Side-chain swaps in an antibody Fv modelled against a DUF1722 domain-containing protein

The target was a DUF1722 domain-containing protein, of which the sequence used may represent a single domain. Its site combined several helical segments with a proline-rich loop, and presented both hydrophobic and charged side chains.

Target sequence: MIRTNRLEMARNVYAIINRYHEPGNHRRSLRKVWQHYVYPIYPMSLRTMMELLRIAREHQSPGEIPPGLYPLFEEWDKKRTPYTI

Starting Fv, heavy and light chains: VH: EVHLQQSGPELVKPGASVKMSCKTSGYTSTFYVIHWMKQSHGKSLEWIGGIFPSLRVATYNQKFKVRATLTVGRSSSTAYMDLRSLTSEDSAVYYCVRQEFGPDYETFVWGAGTTVTVSS VL: DIVLTQSPGSLTVSLGQRATISCRASESVNGKRYSYLHWYQQKPGQSPKLLIYRASNLAFGIPARFNGSGSGTDFALTINPVEADDVATYFCQQTYSIPYTFGGGTKLEIK

Here is the predicted structure of the unmutated complex.
């Protein structure tokens, strides 16, 4: 049984991954996106994140990051060096 | 249940600065944004900017960017807005707003507001 | 900036009637899945209260007589039936792009 707040977190993590992960791009690998975007918001291990992604895909209800928040993530990118994303 | 507690009213002279606070309490996630809104008497609301406390990054309405600075405290539970070089046009109620969103919902929880009066 | 134009600026209705408030955006506020247009109620001396989020979704604790509709650039808030407690100013807001913007407001009165 999956609790509602855990499902909501899983779908939010899925929305972050869906937005920023680019298979085949080393700067936007799953590990890099986890390290750069997910961990500062939701401190968790990579293994835990992978479990949350499995849960989110099972429910087939993808989240969307509101586009009005994209500039905040862009400001975050400026704080990190180009080699992290 | 999320509560926002804003600092008390401010009476200041033209040219001064004011720093107001917004403390969140109750059970909360870390995936939220704190926005600041201005409402002058008899006018609509204006968005000043927003800050993402987990990442400590902010964006601003260009209209306010030169004079407004958004920050968060060490614990990230208190957000601040520093507004500088005040004029009579800055007399308004300033609201903090917590935006939280999930897959199928969005919430916007408003503080009670901080009244700023700039007297000449 | 995305300009939100509300109409009418004020509206007077009888108890039990339907009230409809329009909000038109100068540009689309549609994301991939949702319209990022919200409706608020504000009574004198109070902070705004969220009624409808993402065009048509009822906020927690809001009565079903409030209904939001529309997408893209054209949106409406409908109150049916209007009750005495609905005397307030109503605002639309977009959160699709910064700066976030608000409509000019619509004052609802009961005759």
């Amino acid at each position: 049984m999956i609790r509602t707040n855990r499902l909501e977190m899983a779908r939010n993590v899925y929305a972050i991954i869906n937005r920023y992960h680019e298979p085949g791009n080393h700067r936007r690998s799953l590990r890099k996106v986890w390290q750069h975007y997910v961990y500062p918001i939701y401190p968790m291990s990579l293994r835990t994140m992978m479990e949350l992604l499995r849960i989110a895909r099972e429910h087939q209800s993808p989240g969307e990051i509101p586009p009005g928040l994209y500039p905040l993530f862009e400001e975050w990118d400026k704080k990190r060096t180009p080699y992290t994303i | 249940e999320v509560h926002l507690q804003q600092s008390g009213p401010e009476l200041v002279k033209p040219g001064a600065s004011v720093k107001m606070s917004c403390k969140t309490s109750g059970y909360t996630s870390t995936f939220y944004v704190i926005h600041w809104m201005k409402q002058s008497h008899g006018k609509s609301l204006e968005w000043i900017g927003g800050i993402f406390p987990s990442l400590r990054v902010a964006t601003y309405n260009q209209k306010f960017k030169v004079r407004a600075t958004l920050t968060v405290g060490r614990s990230s539970s208190t957000a601040y807005m520093d507004l500088r070089s005040l004029t009579s046009e800055d007399s308004a109620v300033y609201y903090c707003v917590r935006q939280e969103f999930g897959p199928d919902y969005e919430t916007f929880v408003w503080g009670a507001g901080t009244t700023v009066t700039v007297s000449s | 900036d995305i300009v939100l134009t509300q109409s009418p600026g004020s509206l007077t209705v009888s108890l039990g009637q339907r009230a409809t408030i329009s909000c038109r955006a100068s540009e689309s506020v549609n994301g991939k899945r949702y319209s990022y247009l919200h409706w608020y109620q504000q009574k004198p001396g109070q902070s705004p209260k969220l009624l409808i989020y993402r065009a048509s979704n009822l906020a927690f604790g809001i009565p079903a007589r409030f209904n939001g509709s529309g997408s893209g650039t054209d949106f409406a808030l409908t109150i049916n039936p209007v009750e005495a407690d609905d005397v307030a100013t109503y605002f639309c807001q977009q959160t699709y792009s910064i700066p976030y913007t608000f409509g000019g407001g619509t004052k609802l009165e009961i005759k």

Residues were numbered sequentially along each chain, not by an antibody convention. All structures and binding effects described here were predicted by computation, and none was measured in the laboratory. Each design was made from the best one so far, called the working design, and compared with it.

The first design put leucine in place of heavy Phe52, which lay against target Ile41 and Leu72, and asparagine in place of light Tyr100, which touched target Gly68 and hydrogen-bonded to its backbone. Judged against the starting Fv, the pair conferred improved predicted binding, and both swaps were carried forward. Leu52 retained Leu72, Asn100 made no lasting contact, and heavy Phe31 now reached target Phe73. Less bulk may have let the heavy loops settle, but neither swap could be credited alone.

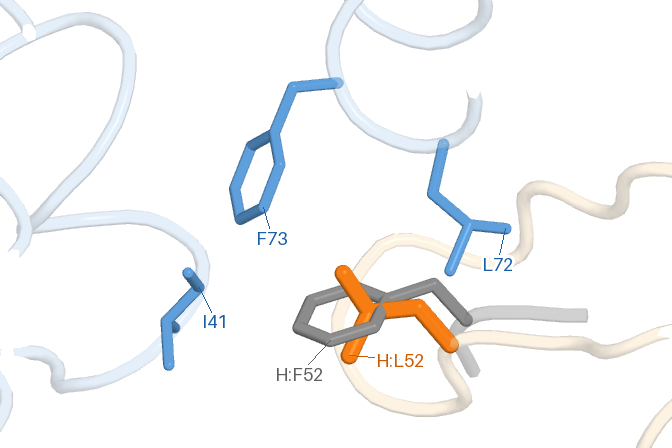
Leucine in place of heavy Phe52 near target Ile41, Leu72 and Phe73, with the old side chain gray, the new one orange and target residues blue. Here and below, any dashes link polar atoms that lie close in one sampled model; only those that persist from model to model count as bonds in the text.

Next came tyrosine in place of heavy Phe31, which touched target Asn12, Ile16, Ile41, Tyr42 and Phe73, and tryptophan in place of heavy Leu55, which met target Pro40, Ile41, Phe73 and Trp76. So edited, the binder was expected to bind less strongly, and the pair was dropped. Tyr31 lost Asn12 and Phe73, Trp55 exchanged Pro40 for target Tyr37, and heavy Leu52 left Leu72. Either larger side chain could have crowded this mostly hydrophobic patch.

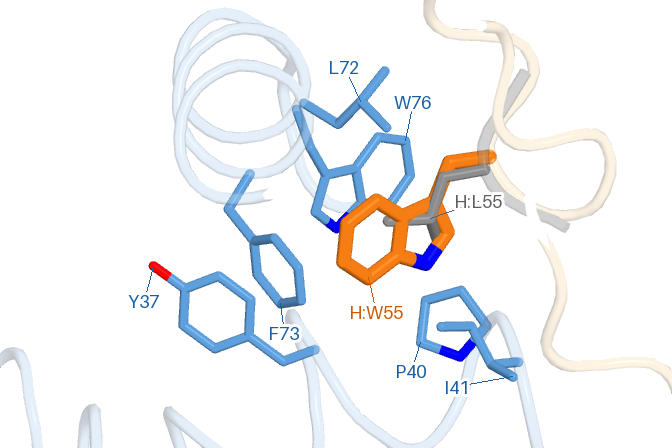
Tryptophan in place of heavy Leu55, with target Tyr37, Pro40, Ile41, Leu72, Phe73 and Trp76.

Phenylalanine was then tried in place of light Tyr96, which rested on target Pro67 and shared a backbone hydrogen bond with target Gly68. According to the model, this likely had no effect on binding, and the working design stood. Both interactions persisted, as suited contacts that involved no hydroxyl.

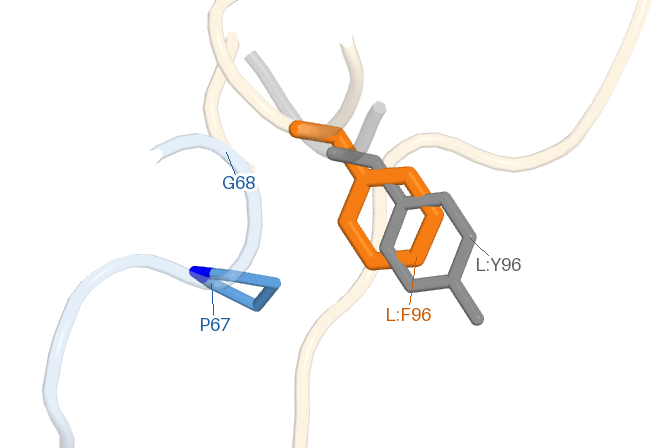
Phenylalanine in place of light Tyr96, beside target Pro67 and Gly68.

Another design combined glutamine in place of heavy Phe31, the ring amid target Asn12, Ile16, Ile41, Tyr42 and Phe73, with methionine in place of heavy His35, which grazed target Leu69. Relative to the working design, these swaps made the predicted interaction weaker and were discarded. Gln31 held only Ile41 and Tyr42, Met35 found no stable partner, and heavy Thr30 lost its hydrogen bond to the Ile41 backbone. A polar amide plausibly replaced the ring poorly, although methionine may have contributed.

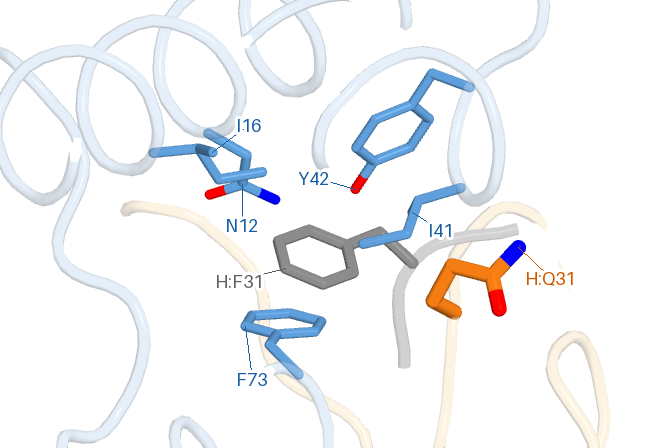
Glutamine in place of heavy Phe31, among target Asn12, Ile16, Ile41, Tyr42 and Phe73.

Valine in place of heavy Phe31 altered that same set of contacts with no accompanying swap. With valine included, the binder was predicted to underperform the working design, so phenylalanine stayed. Val31 also reached only target Ile41 and Tyr42, and the heavy Thr30 hydrogen bond disappeared again. Hydrophobicity was apparently insufficient without the ring's reach toward target Ile16 and Phe73.

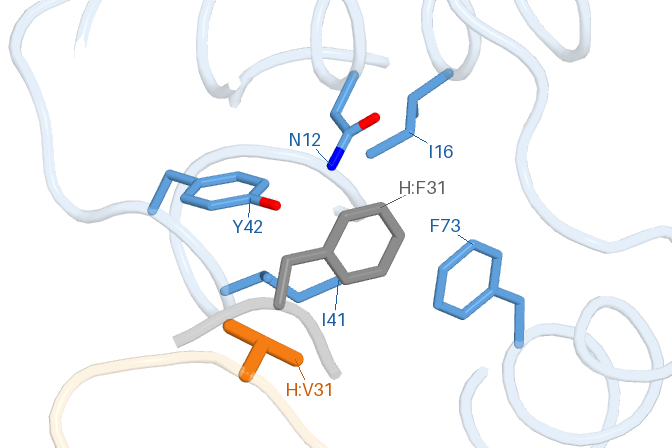
Valine in place of heavy Phe31, among target Asn12, Ile16, Ile41, Tyr42 and Phe73.

Isoleucine was placed at heavy position 52, where leucine leaned on target Leu72. Against the working design, it conferred greatly diminished predicted binding and was rejected. Ile52 still touched Leu72, but heavy Phe31 came away from target Asn12, Ile16 and Tyr42. Isoleucine branches nearer the backbone than leucine, a difference in shape that may have displaced the neighbouring loop.

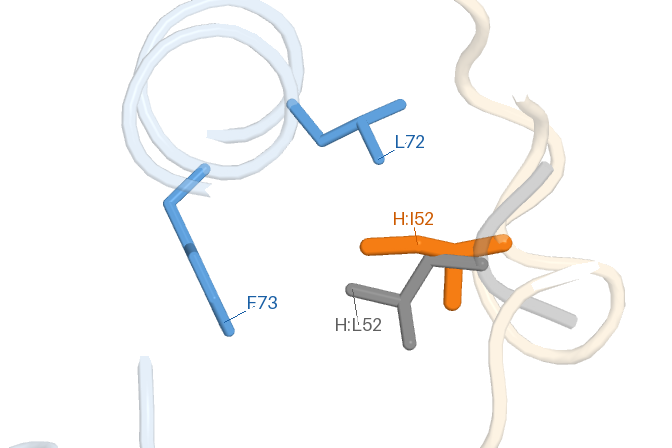
Isoleucine in place of heavy Leu52, near target Leu72 and Phe73.

Threonine in place of heavy Pro103, which contacted target Arg11 and Gly63, was paired with proline in place of light Lys32, whose backbone hydrogen-bonded to target Glu64. The edited binder was expected to hold the target less strongly, and neither swap was kept. Thr103 preserved the old contacts, but heavy Asp104 lost its salt bridge to Arg11. Pro32 touched Glu64 without the hydrogen bond, consistent with proline's lack of a backbone NH. Either loss could have mattered.

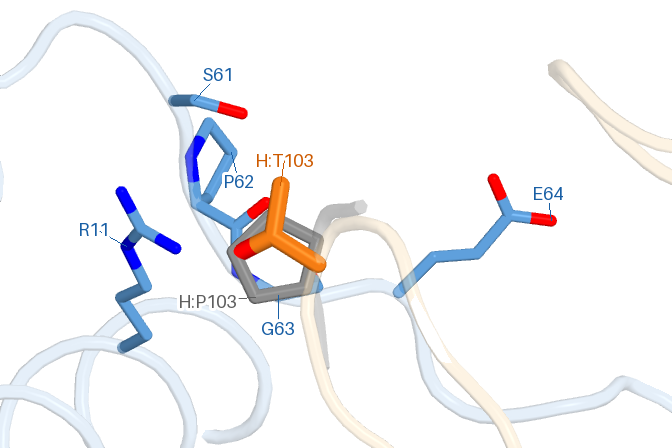
Threonine in place of heavy Pro103, with target Arg11, Ser61, Pro62, Gly63 and Glu64.

Valine in place of light Tyr36 was accompanied by phenylalanine in place of light Tyr96. Tyr36 had hydrogen-bonded to target Glu64 and lain across it, Pro66 and Pro67, while Tyr96 met target Pro67 and Gly68. The model indicated that the pair likely enhanced binding, and it entered the working design. Val36 touched only Pro67, Phe96 kept the earlier contacts, and light Lys32 settled against Glu64. Since Phe96 alone had been neutral, valine probably supplied the gain, though the reduced contacts did not explain it.

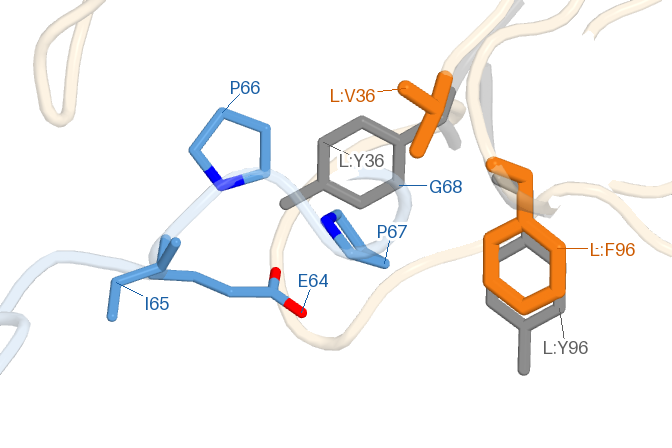
Valine in place of light Tyr36 and phenylalanine in place of light Tyr96, along target Glu64, Ile65, Pro66, Pro67 and Gly68.

Glycine was tested in place of heavy Ser54, which only brushed target Pro40 and Ile41. Relative to the working design, the computed interaction became far weaker, and serine was retained. The model could not place the variant reliably on the target. Such light contacts hardly accounted for this, but glycine may have loosened the loop carrying heavy Leu55.

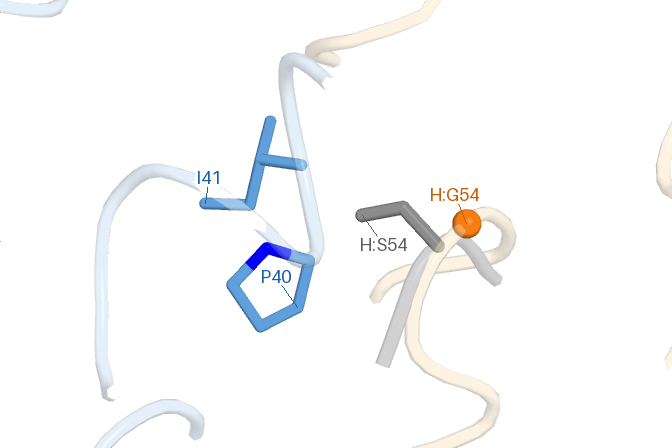
Glycine in place of heavy Ser54, near target Pro40 and Ile41.

Phenylalanine in place of heavy Leu55 changed a side chain nestled among target Pro40, Ile41, Phe73 and Trp76. With this swap, the binder was predicted to fall far short of the working design, which stayed unchanged. Phe55 kept only Pro40 and Trp76. As with tryptophan earlier, a rigid ring seemed to fit this space less well than leucine.

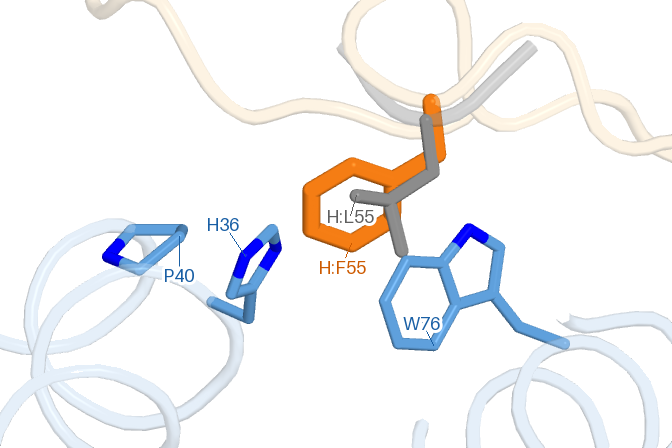
Phenylalanine in place of heavy Leu55, with target His36, Pro40 and Trp76 and the old binder laid onto the new pose.

Serine was introduced in place of heavy Gly102, which made only glancing contact with target Asn12. Judged against the working design, it conferred improved predicted binding and was adopted. Ser102 lay against target Glu8 and hydrogen-bonded to it. A small hydroxyl-bearing side chain suits a carboxylate, and this one probably added a polar anchor with little crowding.

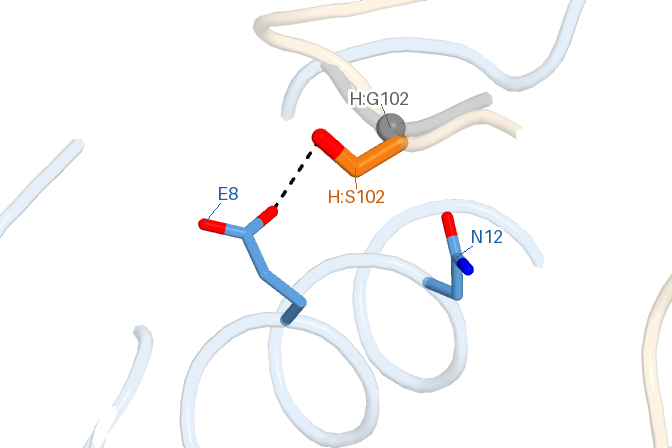
Serine in place of heavy Gly102, beside target Glu8 and Asn12.

Tyrosine in place of heavy Phe31 was then combined with phenylalanine in place of heavy Pro103. Phe31 by now touched target Ile65 as well as its earlier partners, and Pro103 met target Arg11 and Gly63. This binder was expected to bind far less strongly and was set aside. Tyr31 retained only target Ile41 and Tyr42, while Phe103 shifted to target Asn5, Glu8 and Met9. Heavy Thr30, Val33 and Leu55 also lost contacts, suggesting a wider displacement that could not be assigned to either swap.

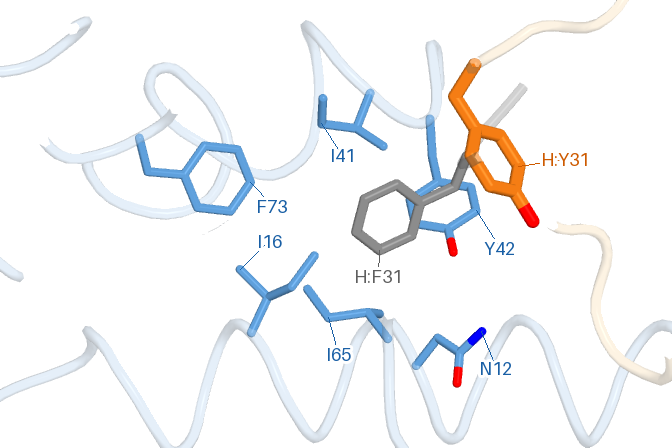
Tyrosine in place of heavy Phe31, among target Asn12, Ile16, Ile41, Tyr42, Ile65 and Phe73.

A further design put arginine in place of heavy Val57, which sat against target Leu72, Glu75, Trp76 and Lys79, and tryptophan in place of light Val36, which touched target Pro67. By the model's account, these likely diminished binding sharply, and both valines remained. Arg57 contacted only Leu72, hydrogen-bonding to its backbone, and heavy Leu55 lost Trp76. Trp36 spread from target Glu64 to Pro67. A long cation may have fitted poorly near Lys79, or the indole may have restored unhelpful bulk.

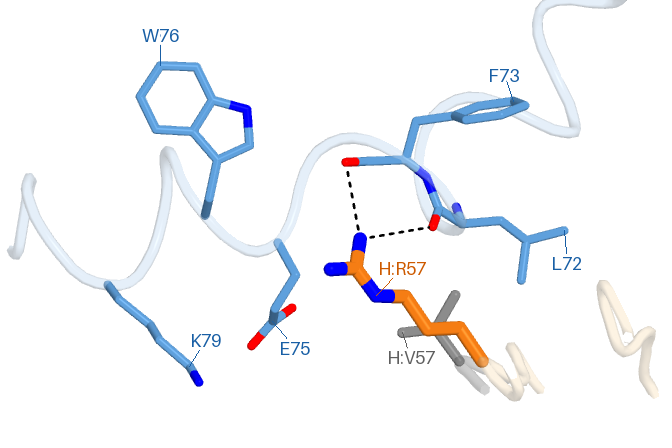
Arginine in place of heavy Val57, with target Leu72, Phe73, Glu75, Trp76 and Lys79.

Proline in place of heavy Leu52 again altered a side chain resting on target Leu72. Compared with the working design, the predicted interaction was much weaker, and the swap was abandoned. No dependable pose emerged. Proline restricts the backbone, so, like isoleucine, it may have disturbed the local shape that leucine supported.

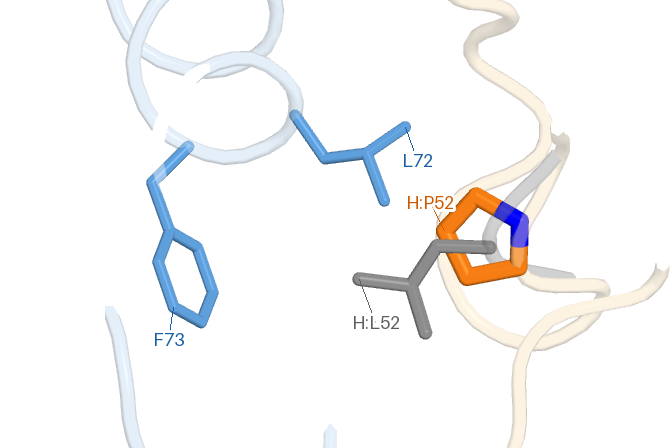
Proline in place of heavy Leu52, near target Leu72 and Phe73, with the variant laid onto the earlier design's pose.

Methionine was tried in place of heavy Gln99, which skimmed target Pro66 and Leu69. Carrying it, the binder was predicted to underperform the working design severely, so glutamine stayed. The modelled complex was too uncertain to interpret. The faint original contacts offered no explanation, although the amide might have supported the Fv's own structure.

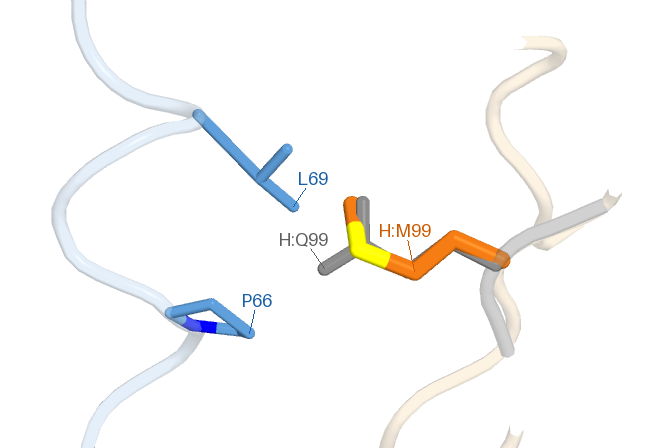
Methionine in place of heavy Gln99, near target Pro66 and Leu69, with the variant laid onto the earlier design's pose.

Glutamine in place of heavy Thr30, which hydrogen-bonded to the target Ile41 backbone, was joined by methionine in place of light Tyr34, which lay on target Glu64. Against the working design, the pair conferred essentially no change in predicted binding and was not adopted. Gln30 merely grazed target Ile41 and Tyr42, Met34 still met Glu64, and light Thr95 lost a backbone hydrogen bond to target Gly68. Those bonds seemed dispensable, unless the two swaps offset each other.

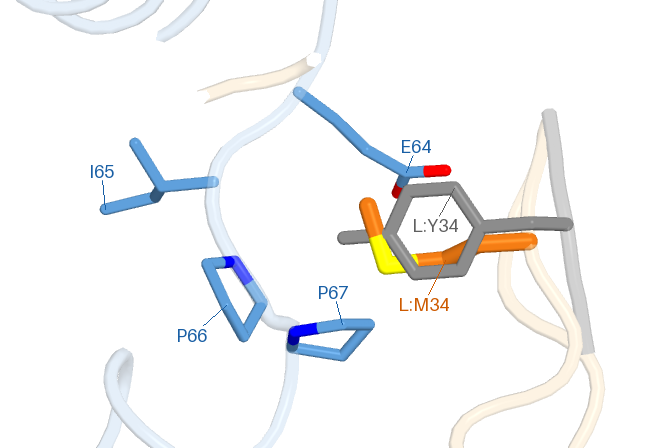
Methionine in place of light Tyr34, beside target Glu64, Ile65, Pro66 and Pro67.

The best design overall carried heavy Leu52 and Ser102 with light Val36, Phe96 and Asn100. It was predicted to bind far better than the starting Fv, through a confidently modelled interface.

Final sequence: VH: EVHLQQSGPELVKPGASVKMSCKTSGYTSTFYVIHWMKQSHGKSLEWIGGILPSLRVATYNQKFKVRATLTVGRSSSTAYMDLRSLTSEDSAVYYCVRQEFSPDYETFVWGAGTTVTVSS VL: DIVLTQSPGSLTVSLGQRATISCRASESVNGKRYSVLHWYQQKPGQSPKLLIYRASNLAFGIPARFNGSGSGTDFALTINPVEADDVATYFCQQTFSIPNTFGGGTKLEIK

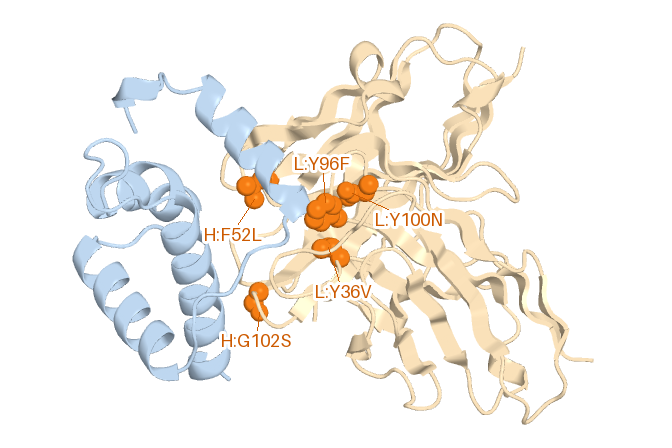
The final complex, with the target pale blue, the binder pale orange and side chains that differ from the start as orange spheres.

Taken together, the predictions favored a close hydrophobic fit by the heavy chain: phenylalanine at 31, reaching target Ile16, Ile41, Tyr42 and Phe73, and leucines at 52 and 55, against target Leu72 and the surface from Pro40 to Trp76. Heavy Val57 extended this patch, though it was never varied alone. On the charged helix they favored a small hydrogen-bond donor at heavy 102 for target Glu8, with the salt bridge from heavy Asp104 to target Arg11 intact. Along target Glu64 to Gly68, they favored backbone hydrogen bonds from the light chain and probably a small side chain at light 36, while either tyrosine or phenylalanine served at light 96. They argued against shrinking heavy Phe31 or adding polarity to it, against isoleucine or proline at heavy 52, and against aromatic rings at heavy 55. They also favored keeping heavy Ser54 and Gln99, whose slight contact with the target did not make them safe to replace.